Designing a minibinder against a DUF721 domain-containing protein

The surface this binder covers is largely helical, with nonpolar side chains lying among charged ones. It belongs to a DUF721 domain-containing protein from the Parcubacteria group, and the 93-residue minibinder meets it with its first and third helices. All structures and binding effects here are computed predictions, not experimental measurements.

Target sequence: MLMKDFDTLGAIIGRGNMKRGLGLQVEAAMVLEYCKELLVKEWPEEIAQQIRPVSVSNKILKLASKNSQLLAEMRFKETDLIEAINLKFGVEHINKIQFILI

Starting binder: SREAREERRERRRESRENRRLMRDLTRALERYVKRYRKVGSPNRPAMKKLLRQLRKAARDNDPKSWLKIFIRFLRPARLLRREIRLRRERRRQ

Co-folded model of the target and the binder:
Amino acid sequence: MLMKDFDTLGAIIGRGNMKRGLGLQVEAAMVLEYCKELLVKEWPEEIAQQIRPVSVSNKILKLASKNSQLLAEMRFKETDLIEAINLKFGVEHINKIQFILI
Amino acid sequence: SREAREERRERRRESRENRRLMRDLTRALERYVKRYRKVGSPNRPAMKKLLRQLRKAARDNDPKSWLKIFIRFLRPARLLRREIRLRRERRRQ
């Protein structure tokens, strides 16, 4: 565990009963930021920048891109992305990804 | 009415929980920035400015402002975490 204080943020959020309000919004923001981190690990930055994590709501992560071929490739990685995000934060934060062509 | 009293009680509980959350997360981020002051990241001055703004918004019990500032904090904090990880990996070689 290399970044103890950031893992503490996840623990603080996980302790709360966050059905609505500020805690839910903080959780969504942290998931979106971690998703950006995962994308730059998988693709060169110029490709990863074409995928925009937009929102998390009702355990659905929305990813948007103008590149339909890239979205098709991402659909094959959906389960891996969900597992990585949920593993990072220790609970089931998302269970589906919607891929949106813009 | 009964419904009105229950709604006021829930609003007060939510306000207390929001205040506690803002305080705890802001303190955690303060410790994070202090702990890694030696890394010398160009993002550290920006993080310190955002921390001052976070503390003010938490003190003012202003969760909307606090959240906007928190979101702006996440990118430079991620970059700092990445730099620390990379330095530790190089030392293990």

Each step makes replacements in the parent, the best design so far. Replacements are always in the binder, and target residues are marked as such.

Should a binder carrying Leu21→Tyr, Met22→Ile, Arg31→Tyr and Leu67→Glu bind worse than the parent? Yes, it is predicted to bind far worse. In the parent, Leu21 and Met22 on helix 1 and Leu67 on helix 3 all rest against target Leu22, while Arg31 only grazes target Asp5. The variant cannot be placed reliably, so its contacts are unknown. A charge in that nonpolar cluster is a plausible cause, though no replacement is tested alone.

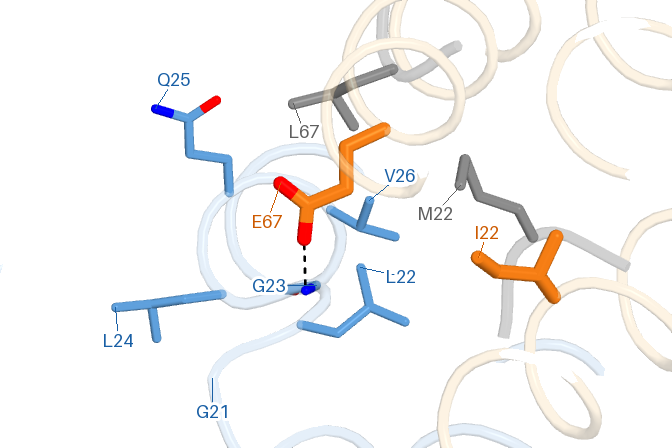
Leu67→Glu and Met22→Ile near target Leu22, Gln25 and Val26, with old side chains gray, new ones orange and target residues blue. These views use one predicted model apiece and draw its polar contacts as dashes; a bond that most other predictions lack is treated as absent in the text.

Were the binder to carry Leu21→Glu and Phe70→Ile, how would it fare? Likely far worse than the parent. Leu21 lies against target Met18 and Leu22, and Phe70 on helix 3 covers target Val26 and Met30. No dependable complex emerges, perhaps because one hydrophobic contact becomes charged while the other loses its broad ring.

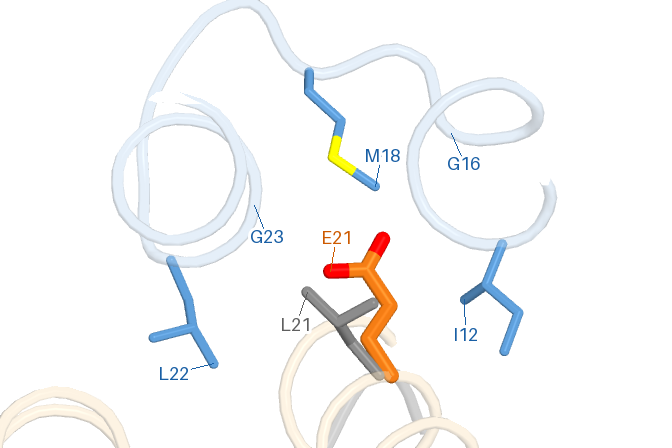
Leu21→Glu overlaid on the parent's pose, near target Ile12, Met18 and Leu22.

Is the variant with Leu25→Ala, Tyr32→Leu, Arg35→Lys and Arg85→Glu a stronger binder? No, it is predicted to be about equivalent, and the parent stays. On helix 1, Ala25 only brushes target Leu9 and Ile12, where leucine sits snugly. Leu32 keeps target Asp5 and adds Phe6, while Lys35 loses a faint contact with that aspartate. On helix 3, Glu85 puts a like charge beside target Glu37 in place of a salt bridge. Gains elsewhere, including a hydrogen bond from binder Asn18 to the backbone of target Leu22, may offset the losses.

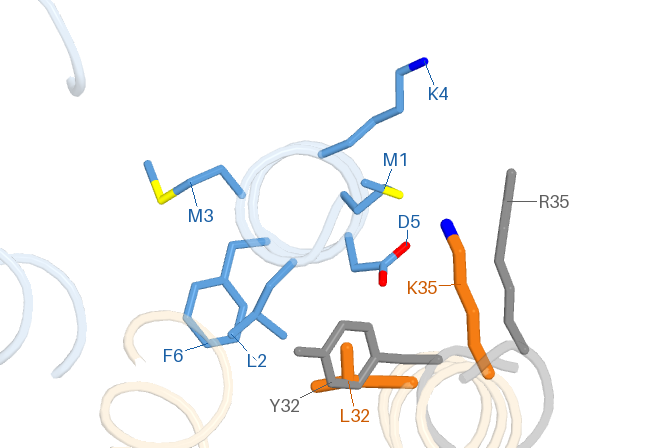
Tyr32→Leu and Arg35→Lys near target Lys4, Asp5 and Phe6.

Do Leu29→Glu and Ala77→Asp damage binding? They do; predicted binding suffers severely. In the parent, Leu29 on helix 1 meets target Leu9, and Ala77 on helix 3 meets target Phe6. The variant has no trustworthy bound structure. Carboxylates are costly to remove from water, and these nonpolar partners probably offer nothing in return.

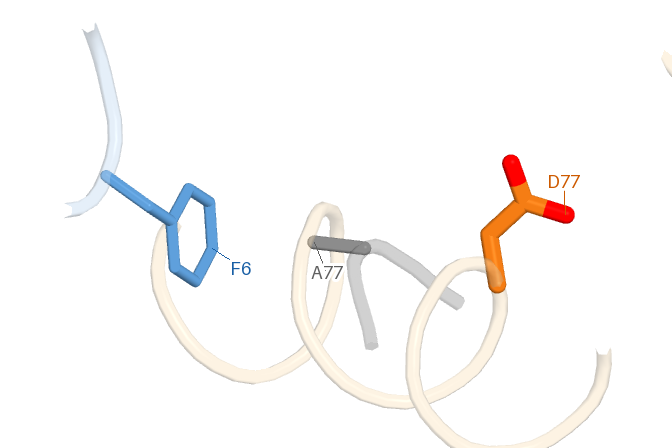
Ala77→Asp overlaid on the parent's pose, beside target Phe6.

Do Leu67→Gly, Ile71→Phe, Ala77→Lys and Arg81→Leu improve affinity? No, computed affinity drops sharply. All lie on helix 3, where Leu67 contacts target Leu22, Gln25 and Val26, Ile71 contacts target Ala29, and Ala77 and Arg81 contact target Phe6. Arg81 also pairs with target Glu37. The variant's placement is uncertain, but glycine may both leave a gap and loosen the helix, while the larger residues may crowd the surface.

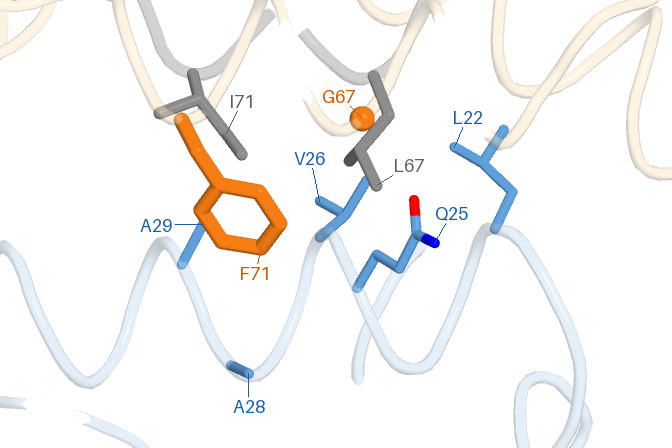
Ile71→Phe and Leu67→Gly near target Leu22, Gln25, Val26 and Ala29.

Should Leu67→Asn with Arg78→Met bind worse than the parent? Yes, far worse in the prediction. Asparagine puts a polar group where leucine covers target Leu22 and Val26, and methionine cannot reproduce the salt bridge from Arg78, on helix 3, to target Glu33. Either loss could explain why no reliable complex is found.

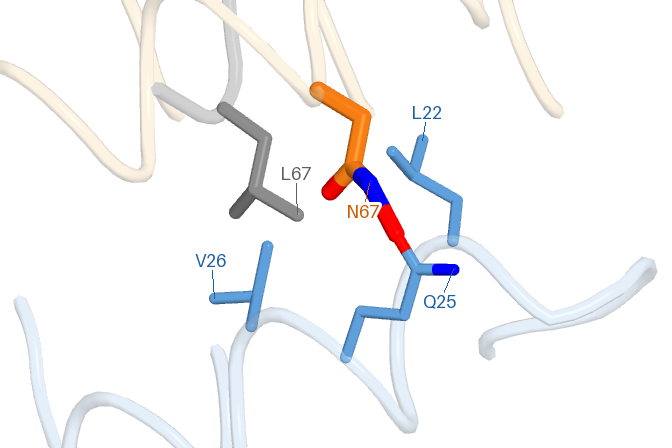
Leu67→Asn near target Leu22, Gln25 and Val26.

How would the binder fare with Trp66→Glu, Leu74→Gly, Ala77→Gln and Arg88→Met? Likely much worse than the parent. Along helix 3, Trp66 leans on target Leu22 and Val26, Leu74 on target Ala29 and Glu33, and Ala77 on target Phe6, while Arg88 hardly reaches target Leu2. The new contacts cannot be assigned, but removing two large hydrophobic side chains is a reasonable explanation.

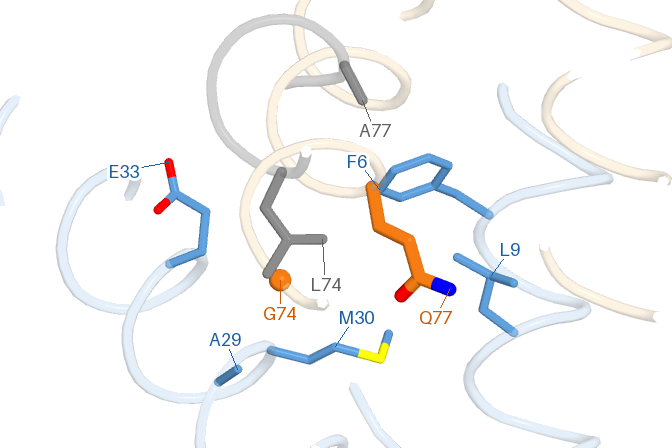
Leu74→Gly and Ala77→Gln overlaid on the parent's pose, near target Phe6, Ala29 and Glu33.

Is the variant with Phe70→Gly and Arg75→Met a stronger binder? No, it is predicted to be far weaker. Arg75 on helix 3 only skims target Glu33, whereas Phe70 lies firmly on target Val26 and Met30. The variant finds no convincing position. Losing the ring seems the likelier cause, although the two effects are not separated.

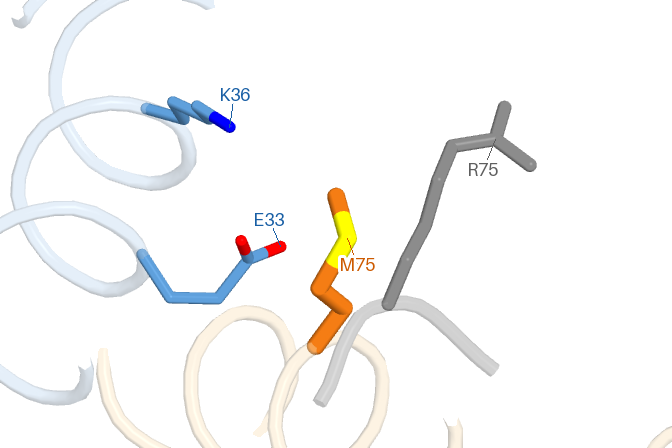
Arg75→Met overlaid on the parent's pose, near target Glu33 and Lys36.

Do Ala46→Glu and Arg81→Gly improve affinity? Yes, predicted affinity improves, and this variant becomes the parent. Position 46 on helix 2 has no lasting target contact in either form. Gly81 gives up arginine's contact with target Phe6 and its salt bridge to target Glu37, and lightly touches target Met1 and Leu2. Binder Glu14 also loses its bridge to target Arg20. These contacts do not explain the gain, though glycine might leave room for the start of the target chain.

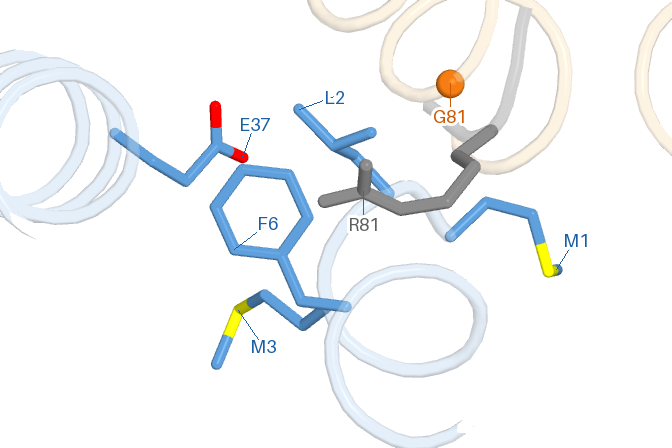
Arg81→Gly near target Met1, Leu2, Phe6 and Glu37.

Do Tyr32→Ile, Arg35→Lys, Arg75→Thr and Arg82→Gln damage binding? They don't; modelled binding improves, and all four are carried forward. Ile32 still rests on target Asp5, and Lys35 keeps the salt bridge that arginine now makes there, despite lying near target Lys4. Thr75 remains marginal at target Glu33. On helix 3, Gln82 trades a bridge to target Glu45 for light contact with target Glu37, Val40 and Glu45. Binder Tyr36 gains packing against target Leu2, which may help, but no single replacement can take the credit.

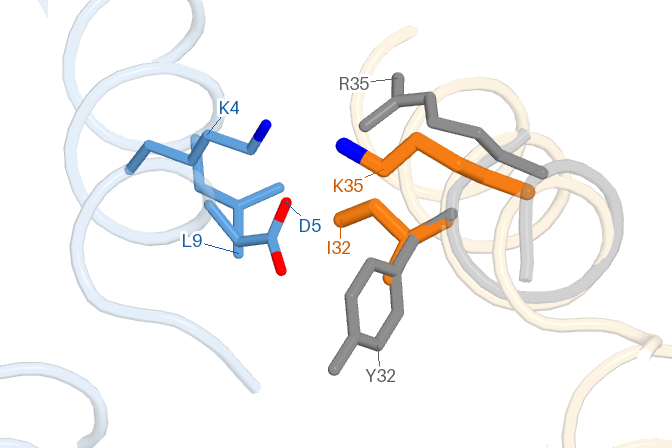
Tyr32→Ile and Arg35→Lys near target Lys4, Asp5 and Leu9.

Should Glu14→Gln with Arg20→Glu bind worse than the parent? No, it is expected to bind about the same, and the parent is retained. On helix 1, position 14 shifts a glancing contact from target Gly21 to target Arg20, and binder Glu20 just reaches target Met18. Both positions seem too peripheral to matter much.

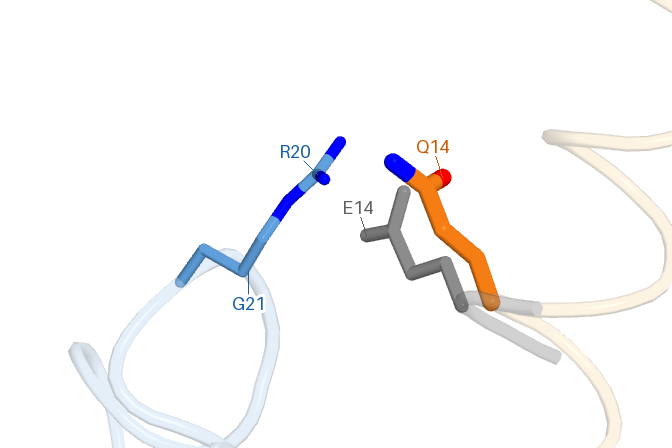
Glu14→Gln near target Arg20 and Gly21.

Were the binder to carry Arg5→Gly and Pro63→Ala, how would it fare? Likely on par with the parent, so neither is kept. Position 5 on helix 1 has no stable target contact before or after. On helix 3, alanine meets target Leu22 as proline does, suggesting that either small nonpolar residue serves.

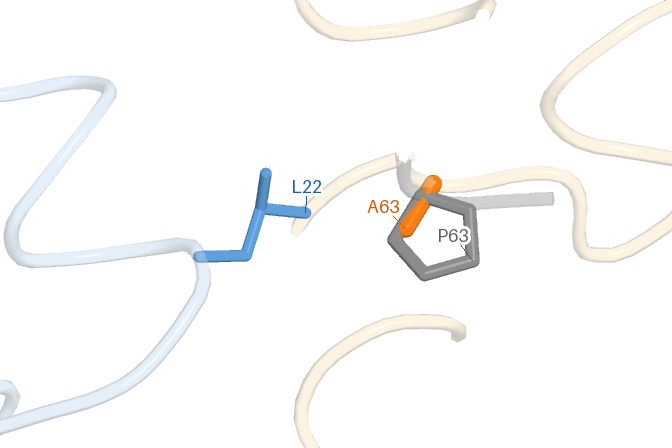
Pro63→Ala beside target Leu22.

Is the variant with Arg8→Glu, Ile32→Tyr, Thr75→Glu and Arg85→Glu a stronger binder? No, it is predicted to be weaker. Position 8 on helix 1 stays out of the interface, and Tyr32 adds contact with target Leu2. However, Glu85 forfeits the bridge to target Glu37, Glu75 grazes target Glu33, and binder Ala77 loses a backbone hydrogen bond to target Met1. Extra negative charge near an acidic patch may contribute, though Arg85→Glu is tolerated in an earlier combination.

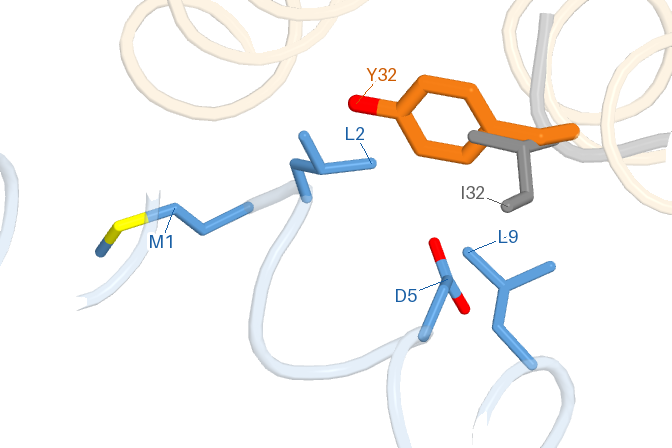
Ile32→Tyr near target Leu2, Asp5 and Leu9.

Do Met22→Val and Leu80→Val improve affinity? Yes, computed affinity improves, giving a new parent. Both side chains withdraw: Val22 only brushes target Leu22, and Val80 on helix 3 loses a faint contact with target Met1. Elsewhere, binder Tyr36 gains hydrogen bonds to target Asp5 and the backbone of target Leu2, and binder Leu74 reaches target Met1, while binder Pro63 and Trp66 lose some packing. The smaller residues may let the binder settle differently.

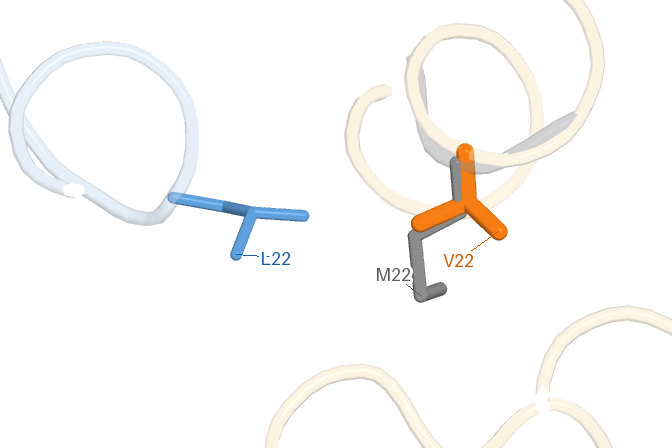
Met22→Val beside target Leu22.

Do Glu14→Val and Leu67→Arg damage binding? They do; predicted binding suffers. Position 14 makes no steady contact in either design. Arg67 still lies along target Leu22 and Gln25, even hydrogen bonding to the latter, but loses target Val26. Its long stem may partly imitate leucine, with the new polar bond failing to repay the lost hydrophobic contact.

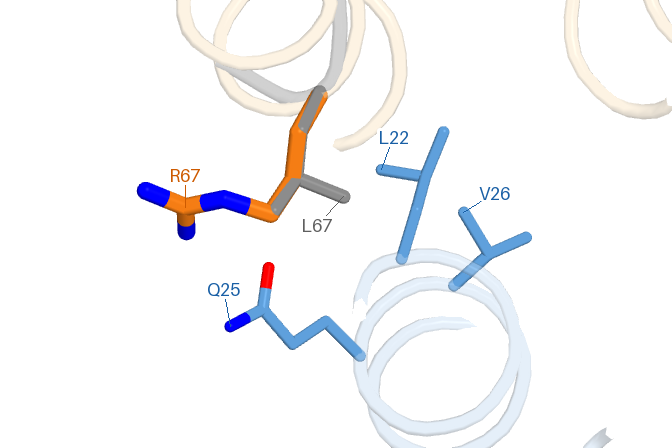
Leu67→Arg near target Leu22, Gln25 and Val26.

Should Leu74→Arg with Arg78→Leu bind worse than the parent? Yes, it is predicted to bind far worse. Leu74 fits against target Met1, Ala29 and Glu33, while Arg78 runs along target Glu33, Lys36 and Glu37, forming a salt bridge with the first. The swap yields no credible complex despite preserving net charge, suggesting that the placement of nonpolar and charged groups matters.

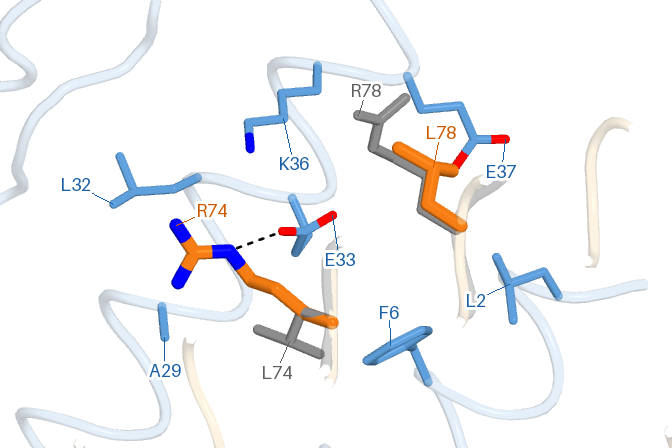
Leu74→Arg and Arg78→Leu near target Ala29, Glu33, Lys36 and Glu37.

How would the binder fare with Glu17→Val, Leu21→Ile, Ile32→Ser and Gly81→Glu? Likely worse than the parent. Val17 on helix 1 gains target Met18, and position 21 moves from target Ile13 and Leu22 to target Ile12, Gly16 and Met18. Ser32 hydrogen bonds to target Asp5, and Glu81 presses on target Leu2. Yet binder Tyr36 and Ala77 lose their hydrogen bonds to the start of the target chain, which may outweigh the new contacts.

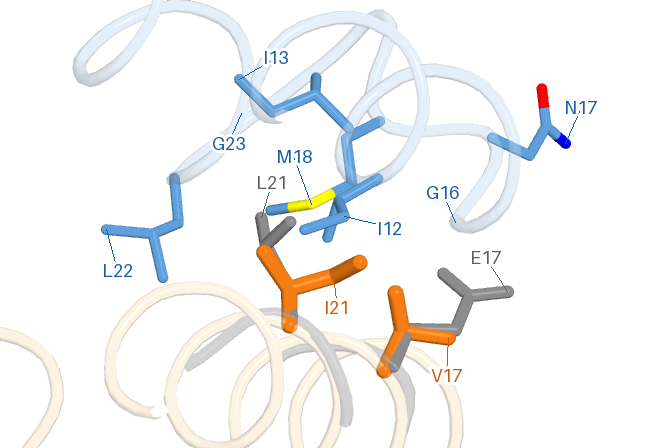
Leu21→Ile and Glu17→Val near target Ile12, Ile13, Met18 and Leu22.

Is the variant with Arg27→Gly and Ile71→Lys a stronger binder? No, it is predicted to be about equivalent, and the parent stays. Position 27 on helix 1 remains uninvolved with the target. Lys71 touches target Ala29 only lightly, as isoleucine now does, so its charge can probably remain in water.

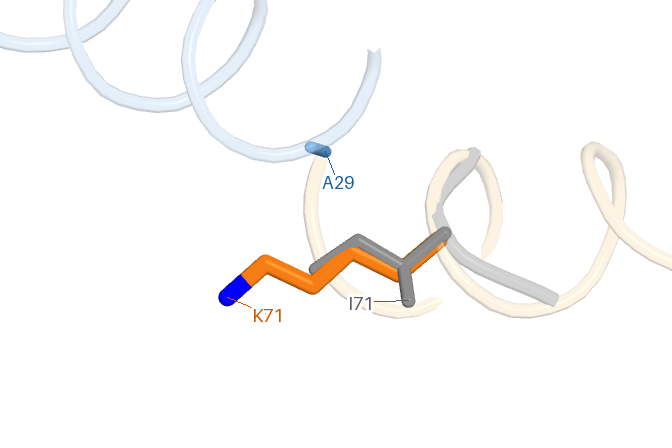
Ile71→Lys beside target Ala29.

The best design overall carries Met22→Val, Tyr32→Ile, Arg35→Lys, Ala46→Glu, Arg75→Thr, Leu80→Val, Arg81→Gly and Arg82→Gln. It is predicted to bind far better than the starting binder, and its interface is modelled with confidence.

Final binder: SREAREERRERRRESRENRRLVRDLTRALERIVKKYRKVGSPNRPEMKKLLRQLRKAARDNDPKSWLKIFIRFLTPARLVGQEIRLRRERRRQ

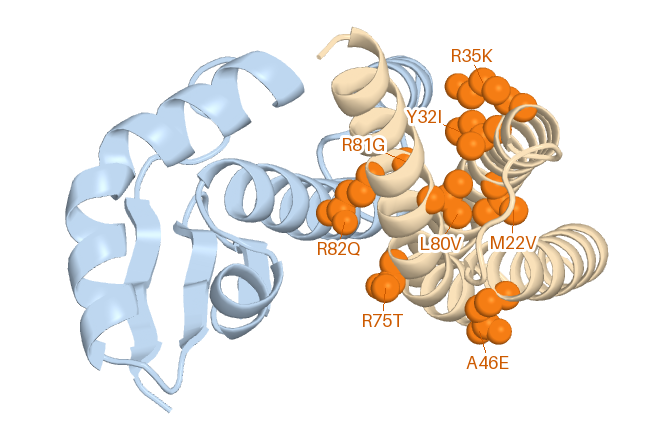
The whole final complex, with the target pale blue, the binder pale orange and side chains that differ from the start as orange spheres.

The predictions favor a hydrophobic core built from both contacting helices. Binder Leu21, Leu25 and Leu29 cover target Leu9, Ile12, Ile13, Leu22 and Val26, while binder Leu67, Phe70 and Leu74 follow the target helix from Leu22 to Glu33. Around this core they favor matched polar groups: binder Lys35 and Tyr36 at target Asp5, and binder Arg78, Gln82 and Arg85 at target Glu33 and Glu37. They also favor hydrogen bonds to the backbone of target Met1 and Leu2, which the best design makes with small residues at binder positions 77, 80 and 81.

Because replacements come in groups, advice on single positions remains an inference. The predictions argue against charge at binder positions 21, 29, 66, 67 and 74, against shrinking Leu67, Phe70 or Leu74, and against larger polar residues in place of Ala77. They leave more freedom at peripheral binder positions such as 5, 20 and 27, and favor preserving the core and its neighboring hydrogen bonds over simply adding contacts.